Side-chain substitutions in a minibinder against a SipL SPOCS domain-containing protein

The target, from a SipL SPOCS domain-containing protein of Thermoanaerobacteraceae, had the sequence: MPYYQVDEVVGIGSTQILLVRDITFAVPVYEVIEELFTVNITDCHVCTDKVIFNGAVEKNIVYKTPPGVTGEGTIAYHKEDFTFSGFVTVPGAKPGDKCQIEKAEVGDCRFLIPATPPPYISAKQKFIVDIAIKVIRTLEQPTI

The starting design was a 63-residue minibinder: GKEIKFRLEINLNKLIVTIFPAGSDEPLQEEEFDSLDNMVKWFQHWKKHFGLKVEEVEFVKIR

Structure prediction before any mutation:
């Protein structure tokens, strides 16, 4: 009997992860221009009723440096890459099912908290990563 | 205080900077970079060439 494969969506789970980073800048910060985040889920594994995952963040902060005695500030950047882990609940998920990343991004809730008024070399950064993962089960169905 | 003389629209994902005179919607030039290092070096030379202070440049992000 001829067969073909079809994917059934078992479910979608989501979670939000708070990440907190202490930052030391090599060059003092006068004014932040932009905080850039790229989030990737590097692997996921389906368990009973959940998916566990590892992720990575690539983070850049672009900023103005202080005006110097000569009156000339410039721009600089701070790069930090790091990993995180978590899980989502997906009722009905089973080992052998496949996981698919639907969302992995830093949302609008983000803060950079300097240790002092400018210029500063230390800050705490808080941000939320939004994660959504779909669980898929491949089934064999007879043709026609 | 310092008066803004230029607005730089920055697309940091593509590493493109578009330079506008303050108050204008018509760009003077656009620069594309291979890296953040090259963008930073470019900005320092560009700023010095025009005798600008960093406070006279407004940065606007583009996503």
């Amino acid at each position: 009997m001829p067969y073909y494969q079809v994917d059934e969506v078992v479910g979608i789970g989501s979670t939000q992860i708070l990440l907190v980073r202490d930052i030391t800048f090599a060059v003092p910060v006068y004014e932040v221009i932009e905080e850039l985040f790229t989030v990737n889920i590097t692997d996921c594994h389906v368990c009973t009723d959940k998916v566990i995952f590892n992720g990575a963040v690539e983070k850049n902060i672009v900023y103005k440096t202080p005006p110097g005695v000569t009156g000339e500030g410039t721009i600089a950047y701070h790069k930090e890459d790091f990993t995180f882990s978590g899980f989502v609940t997906v009722p009905g998920a089973k080992p052998g099912d496949k996981c698919q990343i639907e969302k992995a991004e830093v949302g609008d809730c983000r803060f950079l908290i300097p240790a002092t008024p400018p210029p500063y070399i230390s800050a705490k950064q808080k941000f939320i990563v939004d994660i959504a993962i779909k669980v898929i089960r491949t089934l064999e169905q007879p043709t026609i | 205080g310092k008066e803004i003389k230029f607005r730089l629209e920055i697309n940091l994902n593509k590493l493109i900077v578009t330079i506008f005179p303050a108050g204008s919607d018509e760009p003077l030039q656009e620069e594309e970079f291979d890296s953040l290092d090259n963008m930073v070096k470019w900005f320092q030379h560009w700023k010095k060439h025009f005798g600008l202070k960093v406070e006279e440049v407004e940065f606007v992000k583009i996503r």

The site comprised the target's strand residues Ile33, Glu34, Leu36, Asn60, Val62, Lys64 and Ile75 to Tyr77, together with a loop including Pro67, Gly73 and Thr74. The binder met it with its first helix, its fourth strand and several loop residues. All structures and outcomes were obtained by computation, and none was measured experimentally.

The first trial evaluated K61V, which was predicted to bind more weakly than the starting design. Lys61, on the binder's fourth strand, had formed a salt bridge with target Glu34. Valine cannot pair charges, but the variant gave no reliable complex in which to examine the cause.

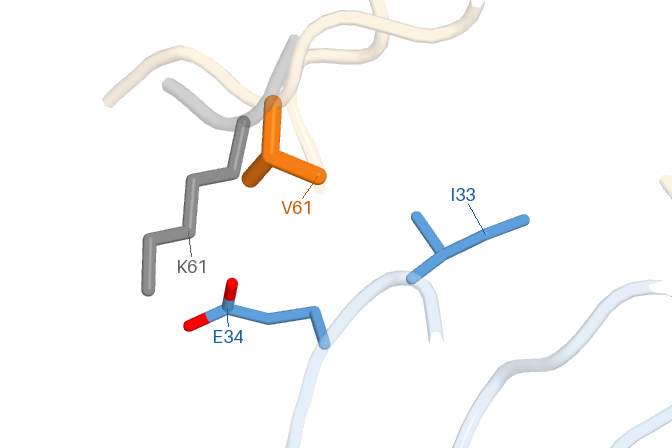
K61V beside target Ile33 and Glu34, with the old side chain in gray, the new one in orange and target residues in blue. Throughout, dashed lines are the polar contacts of just the one model drawn; the text follows the consensus of the predictions, so the two can differ.

Following I10L, the binder was expected to bind more tightly, and it became the running best. Both isomers, on the first strand, only grazed target Ile33. Elsewhere, binder Leu36 gained contact with target Val62 and binder Val40 with target Ala76 and Tyr77, while binder Val57 lost a backbone hydrogen bond to target Lys64. The benefit was perhaps indirect, arising from a better-seated helix.

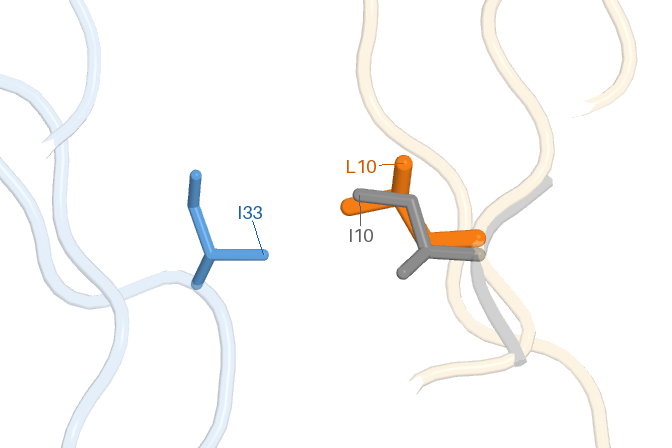
I10L beside target Ile33.

Under E55Y, predicted binding was worse. The new tyrosine kept this loop position's contact with target Pro67 and also reached Gly71, and binder Lys53 and Val57 gained hydrogen bonds. However, binder Leu12, Gln44 and Lys47 lost contacts with target Val62, Thr74 and Gly71, respectively, which may have outweighed the gains.

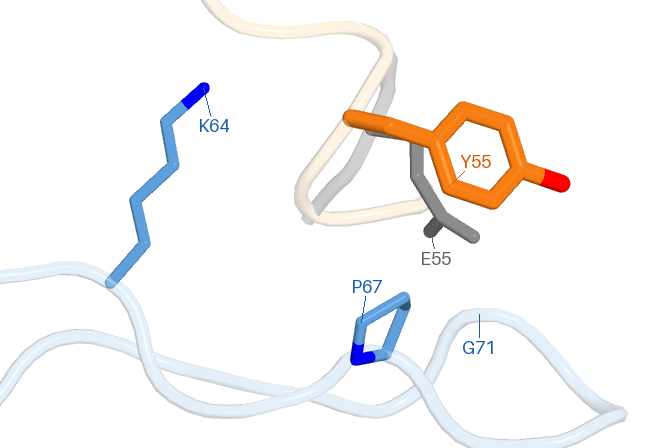
E55Y with target Lys64, Pro67 and Gly71.

The L36A variant's computed affinity decreased sharply, and it could not be placed with confidence. Leu36 of the binder's helix had rested against target Asn60, Val62 and Tyr77, a patch that alanine was probably too small to cover.

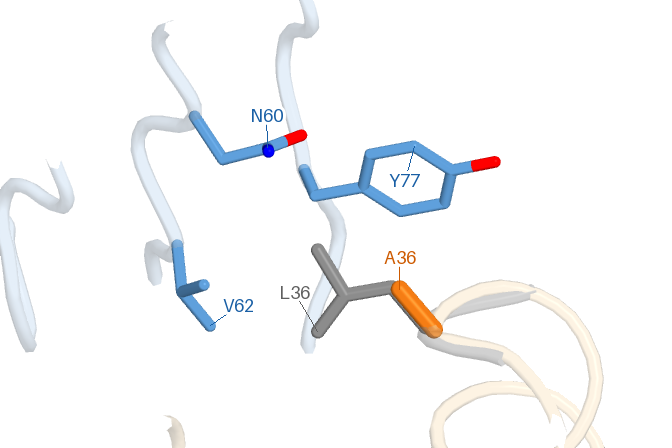
L36A overlaid on the earlier pose, with target Asn60, Val62 and Tyr77.

With L10S+D37T, the modelled hold on the target loosened greatly, leaving no dependable binding mode. Binder Leu10 had brushed target Ile33, and binder Asp37 had lain against target Tyr77. A small polar serine may have disturbed the binder's own packing, but the two mutations were not separated.

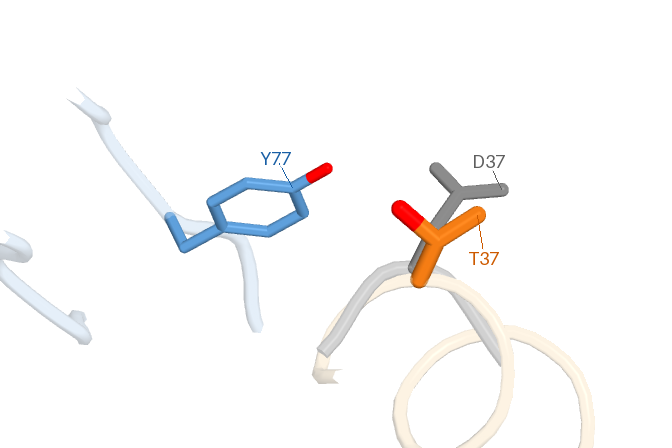
D37T overlaid on the earlier pose, with target Tyr77.

The next trial evaluated F59A, predicted to bind far more weakly than the running best. Phe59, on the binder's fourth strand, had contacted target Ile33, Lys64 and Ile75. No convincing complex emerged without the ring, suggesting that it anchored the strand on this largely nonpolar patch.

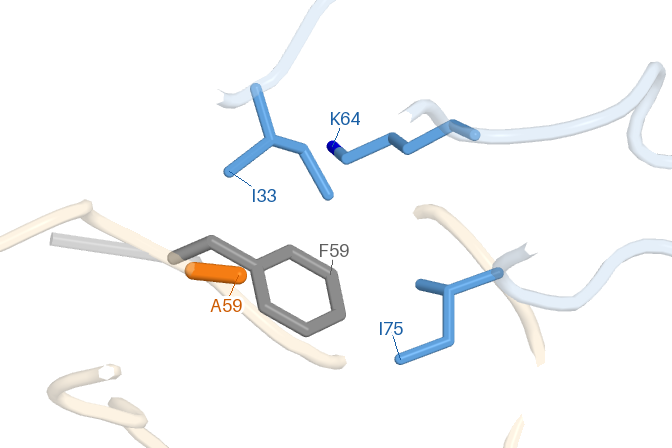
F59A overlaid on the earlier pose, with target Ile33, Lys64 and Ile75.

Following F43Q+F59Y, the binder was expected to bind less tightly. In its helix, Phe43 had covered target Thr74 and Ile75; glutamine hydrogen-bonded to the former and still touched the latter. Binder Tyr59 kept the old ring's partners. Binder Leu10 gained packing against target Ile33, but binder Val40 and Lys47 lost contacts with target Ala76 and Gly71. Added polarity may have been costly, though neither mutation could be blamed alone.

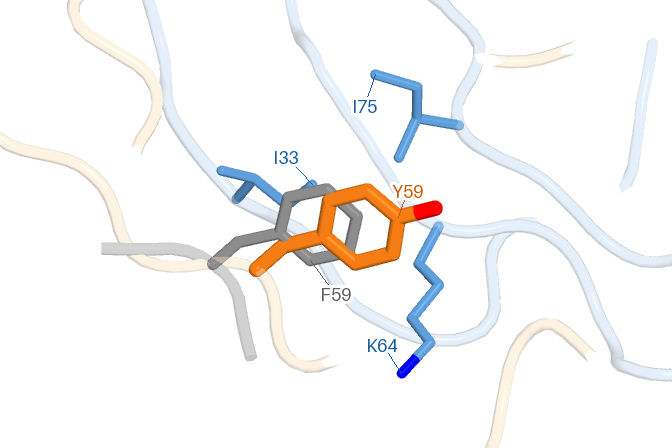
F59Y with target Ile33, Lys64 and Ile75.

Under N13V, computed binding was worse. Asn13, in a binder loop, had only skimmed target Leu36, and valine found no consistent partner. Binder Val54 also lost contact with target Pro67, but the local contacts offered little explanation.

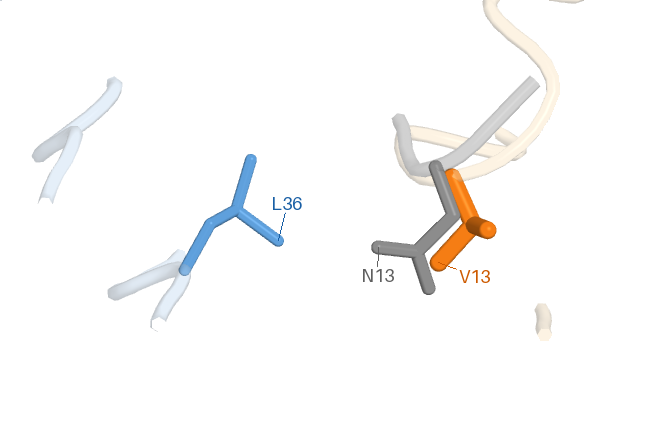
N13V beside target Leu36.

The F59E variant's predicted affinity decreased steeply, and its placement was uncertain. Glutamate might in principle have paired with target Lys64, but it removed the ring that had also spanned target Ile33 and Ile75, and a charge was probably ill suited to those neighbours.

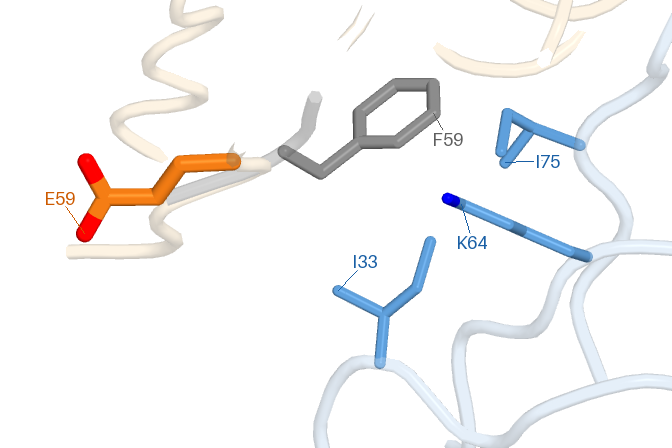
F59E with target Ile33, Lys64 and Ile75.

With V57Q, the modelled hold loosened markedly, and no trustworthy arrangement was found. Binder Val57 had made only glancing contact with target Lys64, too little to explain the loss. Valine favors strands, so it may have been supporting the shape of the fourth strand.

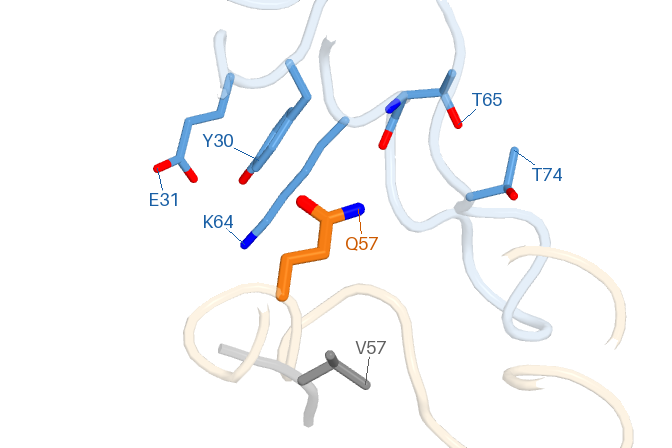
V57Q overlaid on the earlier pose, with target Tyr30, Glu31, Lys64, Thr65 and Thr74.

D37L was evaluated next and was predicted to bind more weakly than the running best. Leucine lay against target Tyr77 as aspartate had, while binder Gln44, further along the helix, lost contact with target Thr74. The more hydrophobic side chain thus gained no new partner.

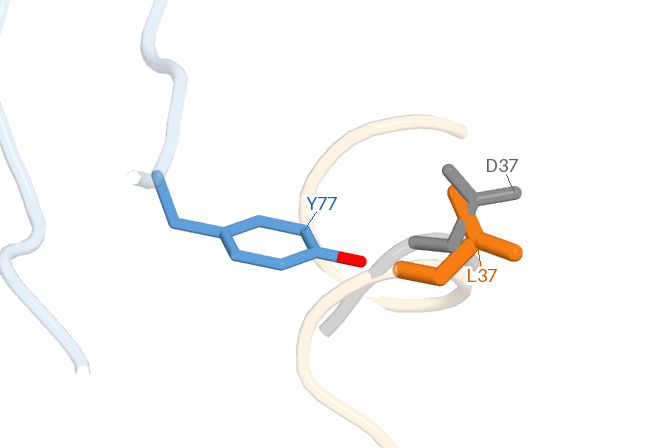
D37L beside target Tyr77.

Following L12K+E55V, the binder was expected to bind much less tightly and had no well-defined position. Its loop residue Leu12 had contacted target Glu34, Leu36 and Val62, and its Glu55 had touched target Pro67. Lysine plausibly suited the partly hydrophobic patch poorly despite the nearby glutamate, although E55V may also have contributed.

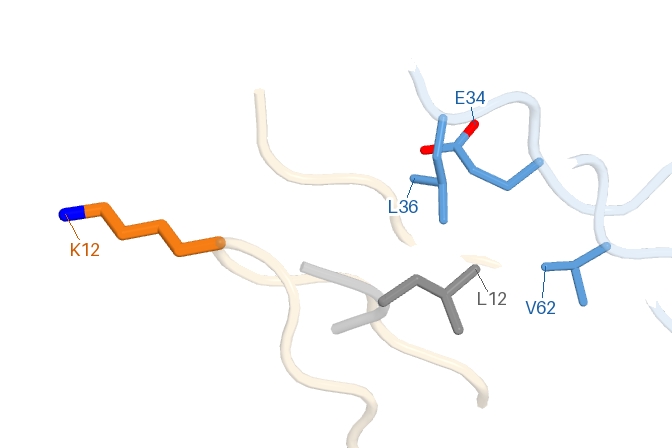
L12K overlaid on the earlier pose, with target Glu34, Leu36 and Val62.

Under F59V, predicted binding was far worse, again without a reliable complex. Valine is nonpolar but presumably too short to bridge target Ile33, Lys64 and Ile75 as phenylalanine had. Together with the alanine and glutamate variants, this pointed to a need for a large ring.

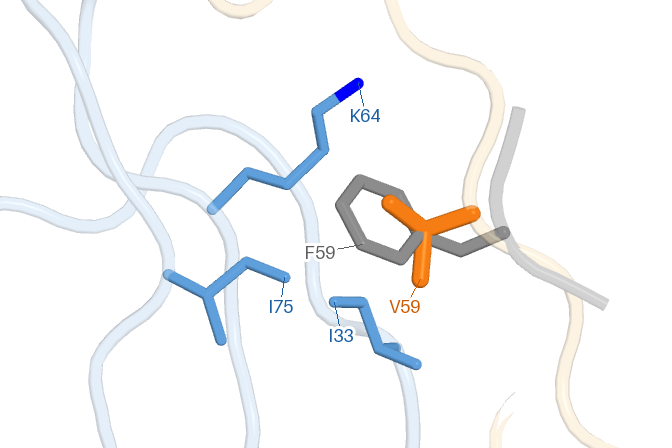
F59V with target Ile33, Lys64 and Ile75.

The L36I+V54I variant's computed affinity increased, and both mutations joined I10L in the running best. Binder Ile36 retained leucine's contacts with target Asn60, Val62 and Tyr77. In the binder's loop, Ile54 touched target Pro67, Gly73 and Thr74 as valine had, though not Lys64 in this model. With no new partners, a closer fit was a possible cause, but neither mutation could be credited alone.

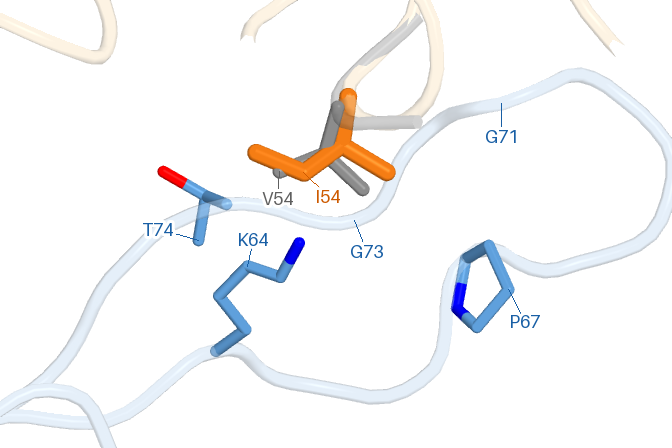
V54I with target Lys64, Pro67, Gly71, Gly73 and Thr74.

With K61V, now added to I10L+L36I+V54I, the modelled hold tightened, and the mutation was carried forward. Binder Val61 gave up the salt bridge to target Glu34 but stayed against that residue and added target Ile33. The same mutation had been unfavorable in the starting design, so trading a charge pair for nonpolar contact apparently paid only in the altered background.

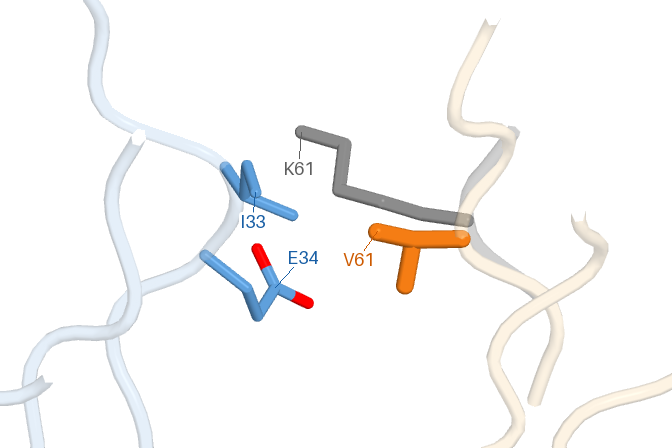
K61V with target Ile33 and Glu34.

The next trial evaluated N13D+V40A, which was predicted to bind far more weakly than the running best and could not be positioned reliably. Binder Val40 had contacted target Ile75 and Ala76, whereas binder Asn13 had scarcely reached target Leu36. Lost helix packing was a plausible cause, but an effect of the new charge could not be excluded.

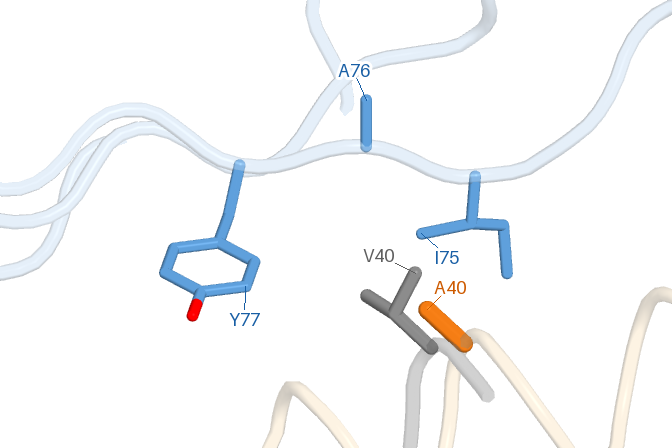
V40A with target Ile75, Ala76 and Tyr77.

The best design overall carried I10L+L36I+V54I+K61V, ranked far above the start and had a confidently predicted interface. Its sequence was: GKEIKFRLELNLNKLIVTIFPAGSDEPLQEEEFDSIDNMVKWFQHWKKHFGLKIEEVEFVVIR

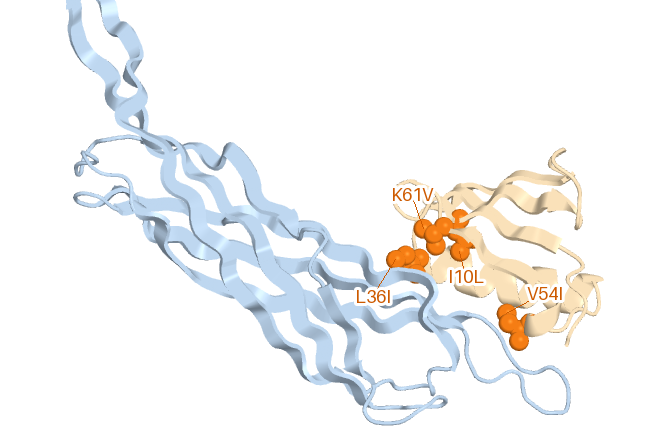
The whole final complex, with the target in pale blue, the binder in pale orange and side chains that differ from the start as orange spheres.

Taken together, the predictions favored a binder that covered the target's strands with well-fitted nonpolar side chains. The clearest preferences were for phenylalanine at binder position 59, against target Ile33, Lys64 and Ile75, and a large aliphatic residue at position 36, against target Asn60, Val62 and Tyr77. Binder Leu12, Val40, Phe43 and Ile54 extended this surface, although each was changed only in a pair. Polar contacts completed it: binder Asp37 hydrogen-bonded to target Tyr77, binder Lys47 to the backbone of target Gly71 and Gly73, and binder Arg63 formed a salt bridge with target Glu34.

The predictions also favored Leu10, Asn13 and Val57 in the binder despite their scant contact, and Val61 only once the other retained mutations were present. They argued against shrinking positions 36 or 59, placing glutamate at 59, or substituting leucine at 37 or tyrosine at 55, where extra bulk brought no net benefit.